Scientist: The target is a helix-turn-helix domain-containing protein from Actinomycetes, with this sequence: MTQEPRPAPRRAPTEEEAKALASAIRLRILRLCFKEQLTNKEIATRLGANPATVLYHVRKLVATGFVEAQEARSGPSGAYEVPYLATEKSWRLEQDGHDLDVRQAVIGAFVDEMGQVPASEEVLISRLAVQLTKEGHDRFLERVMGILEEIKAEETDEEADSTRYSIFLAVHPEKGSGPVRG

The starting design is a 92-residue minibinder: SLWVEMAKADVRRMVALGSSGYPDLLVKYAEVIAEDGAMPESEFAREVDEAVDIIIDVVEEELGEPMPESKKQDLRDTAEEQKELFKENFQQ

The predicted pose of the binder on its target:
């Protein structure tokens, strides 16, 4: 009987790991380095950020194991430069919304990234408010996560006519919307 | 004076956005300070320490409550890291 590999159990981050993730710029660096080996200069260019500032944050990510230095390569100036790649550590961590510092860092990274999207690009933005039972809410989340898993499984690294898309999704209760009437 | 007021505005914006990434803001200011010319280490250290005080003061003013000591210590630790990075990367 052949089964797909079981996903590894996720764990809570340590305090140091949580602090490393509680930074919008570090979250953006992680996403840039997820599929692509990038030097510090390349990261800085992508972010529109000072290379020395980026180096500080890259070092924090290396020290906490989220990013690793790769084999050096020739840079545009002919000097050897060290590229960085995200490790699998972030896949091993639970991404619940209970750490407010990390939650706000995730939101901040999204805002910063949207600020770099030119007005000429098409962007889907949708807002919806809906009343659900606990069971309805749980079923909805299960379906959404299933869709995200399907899209991730369709990802292509090697097609010349592909585009990388970012998806941000948040589902939260509205303040004061719980069952308050008897 | 103008520099201080711009730093205060940045902190107020972060508080308004619900951000608690003040160490990242400090790193940003430390790099700007380092780029303003050939600065002695003692002047850099003084400027970075002043940036910490500004961040703390404005955050506490905007929130109306003291910043937790652990968060203040995170800022001070970040400042010391920036002073050490200055020594390493700008052999003055």
């Amino acid at each position: 009987m052949t089964q797909e590999p079981r996903p590894a159990p996720r764990r809570a981050p340590t305090e140091e790991e949580a602090k490393a993730l509680a930074s919008a710029i570090r979250l953006r660096i992680l996403r840039l380095c997820f599929k692509e080996q990038l030097t510090n200069k390349e990261i800085a260019t992508r972010l529109g950020a000072n290379p020395a500032t980026v180096l500080y944050h890259v070092r924090k990510l290396v020290a906490t194991g989220f990013v690793e230095a790769q084999e050096a390569r020739s840079g545009p100036s002919g000097a050897y430069e060290v590229p960085y790649l995200a490790t699998e550590k972030s896949w091993r961590l639970e991404q619940d919304g209970h750490d407010l510092d990390v939650r706000q860092a995730v939101i901040g990274a999204f805002v910063d990234e949207m600020g770099q999207v030119p007005a000429s690009e098409e962007v889907l933005i949708s807002r919806l408010a809906v009343q659900l039972t606990k069971e309805g809410h749980d079923r909805f989340l299960e379906r959404v996560m299933g869709i995200l898993e399907e899209i991730k499984a369709e990802e292509t690294d090697e097609e010349a006519d592909s585009t990388r898309y970012s998806i941000f999704l948040a589902v939260h209760p509205e303040k004061g919307s719980g069952p308050v009437r008897g | 004076s103008l520099w201080v007021e711009m730093a205060k505005a940045d902190v107020r914006r972060m508080v308004a956005l619900g951000s608690s990434g003040y160490p990242d803001l400090l790193v940003k200011y430390a790099e700007v300070i380092a780029e303003d010319g050939a600065m002695p280490e003692s002047e850099f250290a003084r400027e970075v320490d002043e940036a910490v005080d500004i961040i703390i003061d404005v955050v506490e003013e905007e929130l109306g409550e003291p910043m937790p000591e652990s968060k203040k210590q995170d800022l001070r630790d970040t400042a010391e890291e920036q002073k050490e990075l200055f020594k390493e990367n700008f052999q003055q």

What is the site like?

Colleague: The target offers a helical patch around A52, T53, L55, Y56 and H57, bordered by N50 and the basic R59 and K60. The site also includes target A22, S23 and R26, along with L100, D101 and Q104. All the structures and binding outcomes here are computed, not measured. The starting binder has no reliably predicted placement.

Scientist: What does the first step, E35N+D74E, do to binding?

Colleague: Predicted binding becomes weaker. The mutations remove a charge from binder helix 2 and lengthen an acidic side chain in helix 4. Neither version settles convincingly on the target, so contacts cannot explain it.

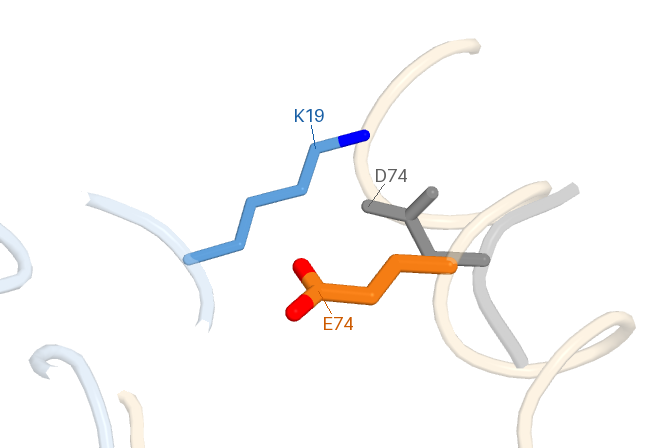
Binder mutation D74E is shown with target K19, with the old side chain gray, the new one orange and target residues blue. Throughout, dashed lines are the polar contacts of just the one model drawn; some don't hold up in repeat predictions, and the text doesn't count them.

Scientist: Does S20A+E81I reduce affinity?

Colleague: Yes, predicted affinity seems to decrease. A binder loop loses a hydroxyl, and helix 4 trades an acid for a branched hydrocarbon. The placement stays too uncertain to say why that hurts.

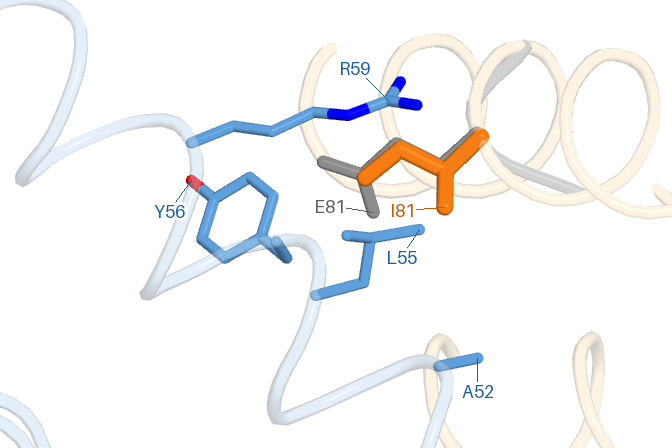
E81I is shown with target A52, L55, Y56 and R59, with the old binder laid onto the new pose.

Scientist: How would S20M+E81D change the interaction?

Colleague: It likely wouldn't change it, as modelled. A greasier loop residue and a shorter acid still give no dependable pose, so the starting design remains the parent.

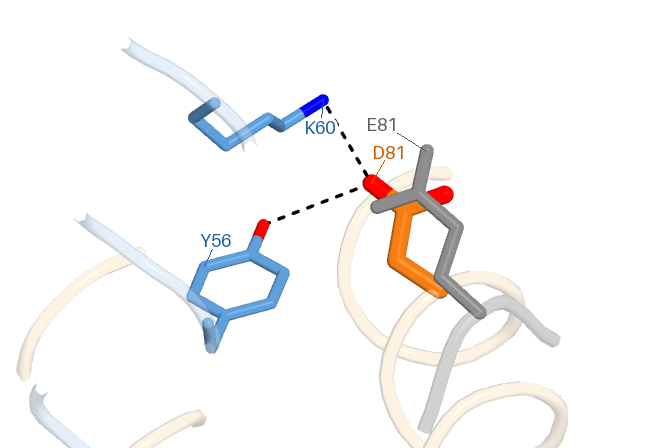
E81D is shown with target Y56 and K60.

Scientist: Does Q82L sacrifice binding strength?

Colleague: No, predicted strength improves greatly. The binder now has a credible pose, with L82 in helix 4 resting against target Y56. Leucine probably suits that aromatic ring better because, unlike glutamine, it has no polar amide to strip of water. This becomes the parent.

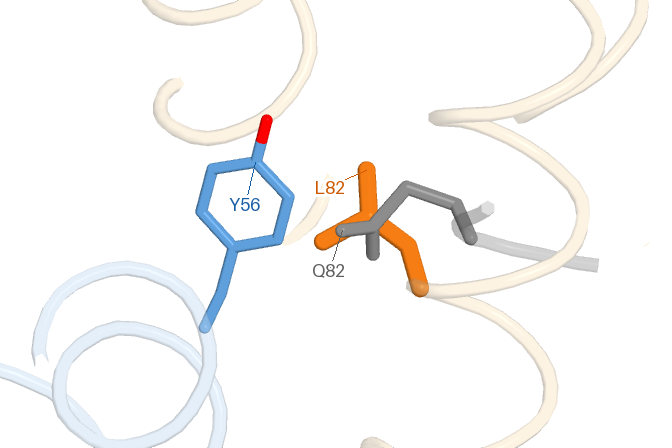
Q82L is shown with target Y56.

Scientist: What consequence does L85Q have for binding?

Colleague: Modelled binding becomes much weaker. Binder L85, a turn along helix 4, lies against target L55 and Y56. Glutamine keeps touching Y56 and hydrogen-bonds to the target backbone at A52 and Y56, but loses L55. The pose shifts, and among other rearrangements binder E81 loses its salt bridge to target R59. The new polar contacts apparently cannot replace the nonpolar fit.

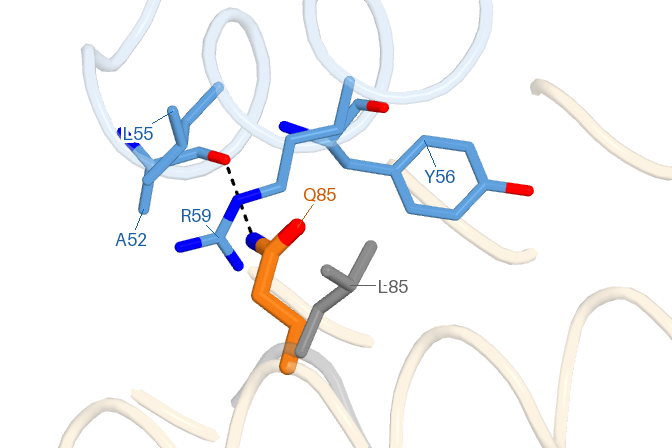
L85Q is shown with target A52, L55, Y56 and R59, with the old binder laid onto the new pose.

Scientist: Does D24Q+E31T reduce affinity?

Colleague: Yes, predicted affinity falls sharply. In helix 2, binder D24 hydrogen-bonds to target S23 and forms a salt bridge with R26. Neutral glutamine keeps S23 and reaches the target's A22 backbone, but gives up the bridge. Binder E31 bonds to target T53 and the N50 backbone, while the shorter threonine keeps only T53. Binder V27 also comes away from target T53 and H57. Either mutation could be responsible.

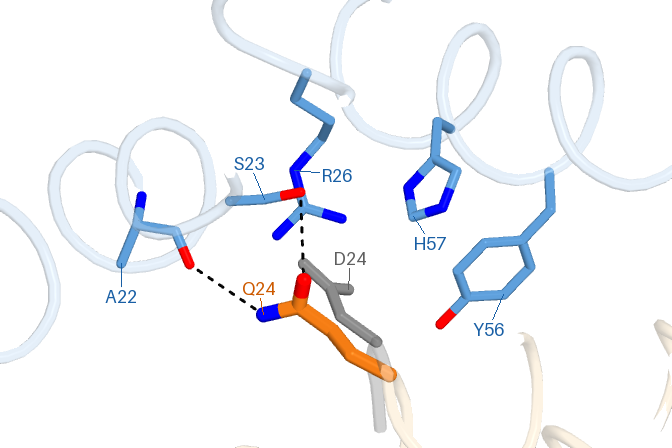
D24Q is shown with target A22, S23 and R26.

Scientist: How would D24E+E31D change the interaction?

Colleague: It would be expected to weaken it, even with both charges retained. Binder E24 still pairs with target R26 but loses the S23 hydrogen bond, and binder D31 only grazes target N50 and T53. That suggests side-chain length matters at one or both positions.

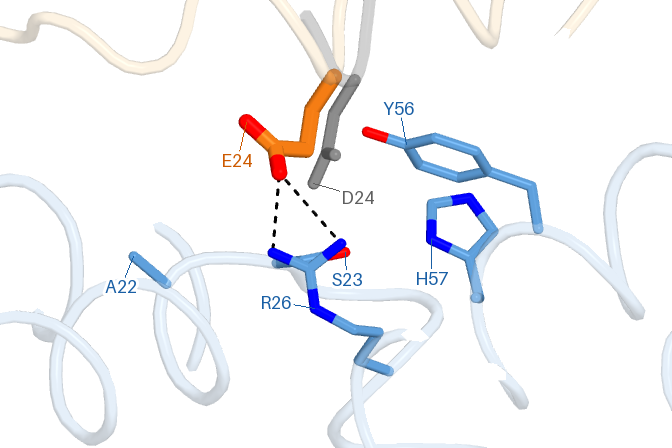
D24E is shown with target A22, S23 and R26.

Scientist: Does G21N+D74E cost binding strength?

Colleague: No, computed strength improves. Neither original residue has a lasting target contact. Now N21, in the binder loop, hydrogen-bonds to the backbone of target A22, while binder E74 just brushes target K19. The hydrogen bond is a plausible reason, though this step doesn't separate the mutations. Both join Q82L in the parent.

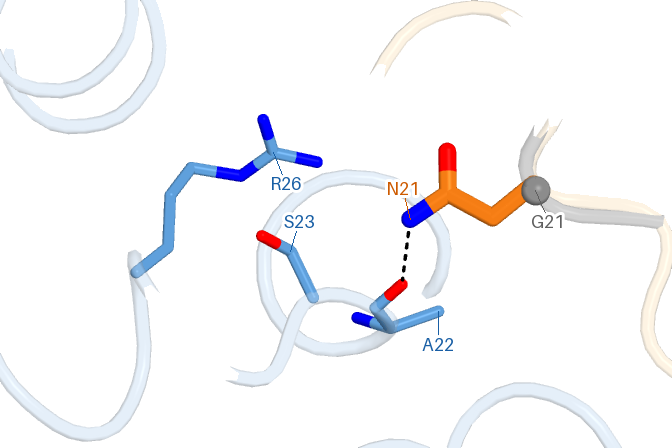
G21N is shown with target A22, S23 and R26.

Scientist: What does D24I do to binding?

Colleague: Predicted binding becomes weaker. Isoleucine leans on target S23, but its side chain can neither hydrogen-bond there nor pair with target R26. Binder S20 also loses its bonds to target D101, and binder K71 approaches the like-charged target K19. This polar spot seems to prefer aspartate.

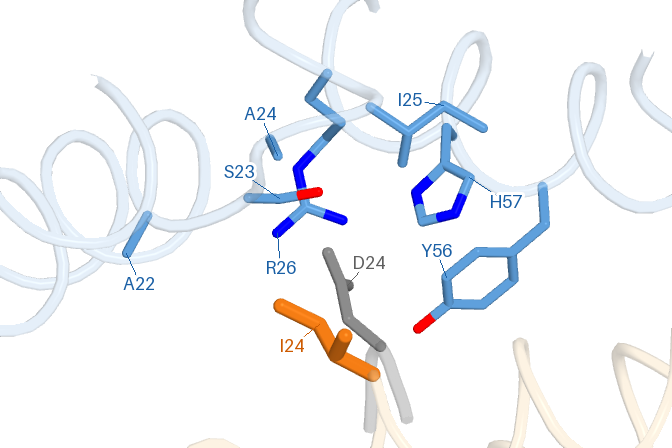
D24I is shown with target A22, S23, I25 and R26.

Scientist: Does L85H lower affinity?

Colleague: Yes, modelled affinity drops steeply. The parent's leucine nestles against target L55, Y56 and R59, whereas histidine makes no persistent contact. Binder T78 also leaves target Y56, and binder F86 leaves target N50. As with glutamine, a more polar residue here appears to unsettle helix 4.

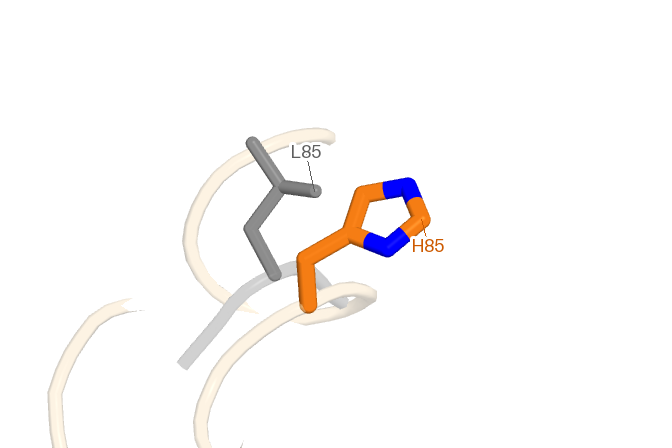
L85H is shown with the old binder laid onto the new pose and no target residue near enough to draw.

Scientist: How would S19A+L85W affect the interaction?

Colleague: It would weaken it greatly, by prediction. Binder residue 19 trades a hydrogen bond to target D101 for contact with Q104. Binder W85 touches target A52 and Y56 and bonds to the A52 backbone, but loses L55 and R59. The salt bridge from binder D24 to target R26 also goes. Tryptophan may be too bulky, although the loop mutation could contribute.

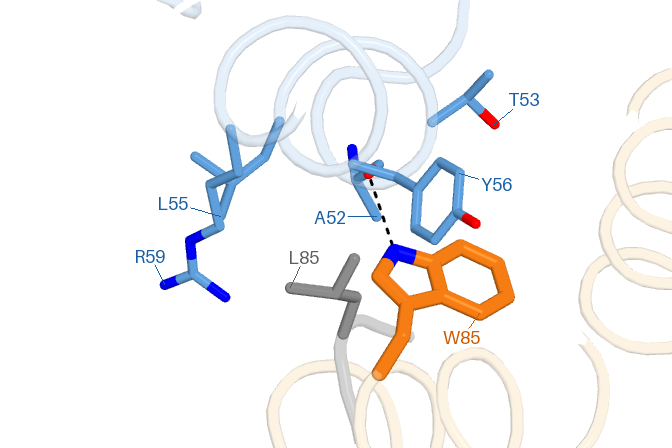
L85W is shown with target A52, L55, Y56 and R59.

Scientist: Does V11T+S19L sacrifice strength?

Colleague: No, predicted strength improves. Binder L19 gives up serine's bond to target D101 and settles against target L100 and Q104, while the backbone of binder N21 gains a bond to D101. Binder position 11, in helix 1, has no stable target contact either way. Nonpolar contact at 19 is a likely explanation, but it isn't tested alone. Both mutations enter the parent.

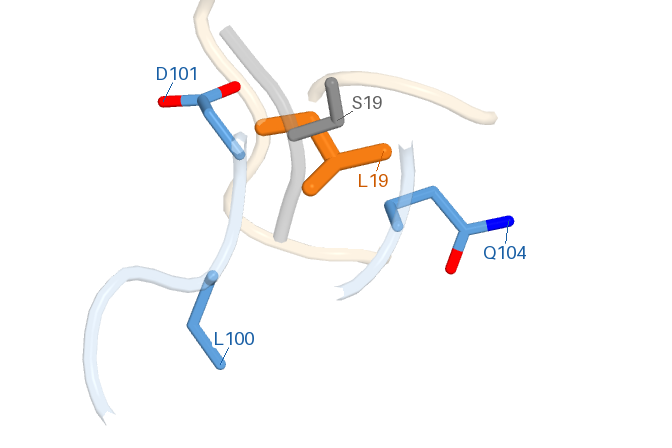
S19L is shown with target L100, D101 and Q104.

Scientist: What consequence does D24Q+E31Y have?

Colleague: Computed binding becomes much weaker. The parent's acids engage target S23, R26 and N50. With a neutral amide and a large ring in their places, the binder no longer has a trustworthy pose. Helix 2 may lose its polar anchors, but there are no reliable new contacts to examine.

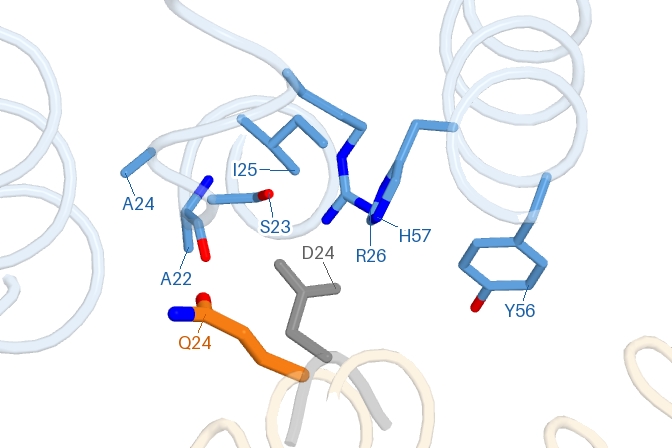
D24Q is shown with target A22, S23, I25 and R26.

Scientist: Does E31N+F86S reduce affinity?

Colleague: Yes, predicted affinity seems to decrease. Binder N31 keeps the bond to the target's N50 backbone, adds one to T53 and touches A49. In helix 4, however, binder F86 covers target N50 and A52, and serine hardly reaches A52. Losing the ring may outweigh the added contacts, though the two effects aren't separated.

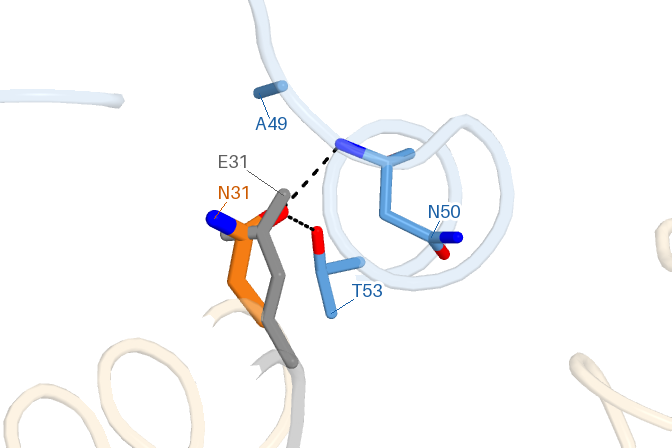
E31N is shown with target A49, N50 and T53.

Scientist: How would L19S+N21M change the interaction?

Colleague: It would weaken it, as modelled. Binder S19 regains its bond to target D101 but leaves L100 and Q104. Binder M21 lies against target K19, A22 and D101 without the hydrogen bonds asparagine makes, and binder S20 loses its bonds to D101 too. The loop probably benefits from both its nonpolar contact and its hydrogen-bond network.

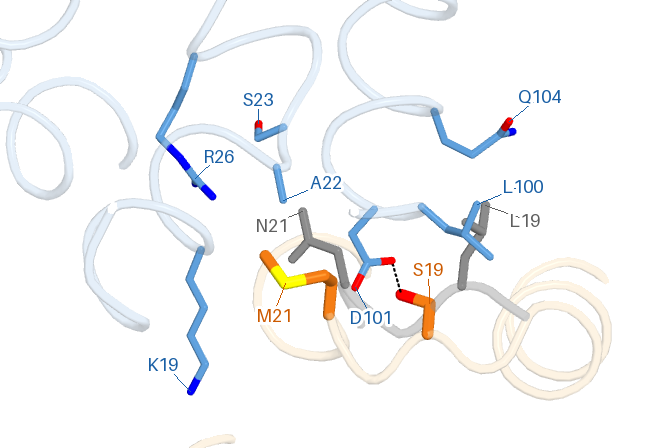
L19S+N21M is shown with target K19, A22, L100, D101 and Q104.

Scientist: Does E81W sacrifice binding strength?

Colleague: Yes, predicted strength is lost. Binder E81 rests on target Y56 and forms salt bridges with R59 and K60. Tryptophan touches the same residues but carries no charge, so this basic edge seems to reward an acid more than extra surface.

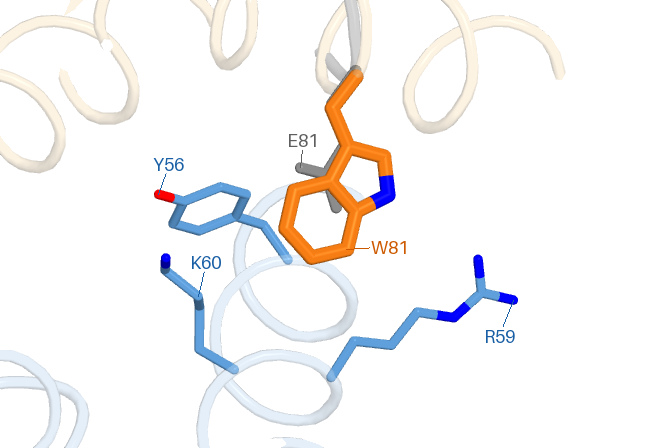
E81W is shown with target Y56, R59 and K60.

Scientist: Which design is best overall?

Colleague: The one carrying V11T+S19L+G21N+D74E+Q82L, which has a confidently modelled interface and is predicted to bind far better than the start: SLWVEMAKADTRRMVALGLSNYPDLLVKYAEVIAEDGAMPESEFAREVDEAVDIIIDVVEEELGEPMPESKKQELRDTAEELKELFKENFQQ

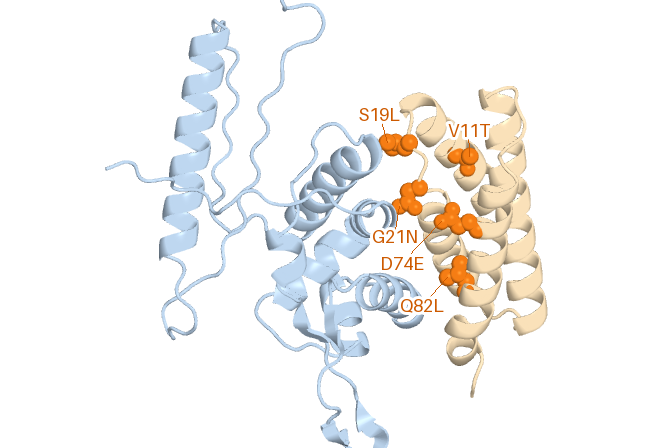
The final complex is shown with the target pale blue, the binder pale orange and the side chains that differ from the start as orange spheres.

Scientist: So what does this target want from a binder?

Colleague: The predictions favor leucines at binder positions 82 and 85 against target Y56, with L85 also reaching target L55. Binder V27 and T78 touch that tyrosine too, though neither is varied. Beside them, binder E81 pairs with target R59 and K60, and binder F86 covers target N50 and A52.

On helix 2, they favor aspartate at 24 for target S23 and R26, and glutamate at 31 for the target's N50 backbone. In the loop, they favor leucine at 19 against target L100 and Q104, with binder S20 and N21 bonding to target D101, and N21 also to target A22. The evidence for the loop and for positions 31 and 86 comes only from paired mutations.

They disfavor polar residues at 85, and possibly very bulky ones, as well as removing the charge at 24 or 81 or resizing the helix 2 acids together. Extra hydrogen bonds don't seem to compensate for disturbing the nonpolar fit around target Y56.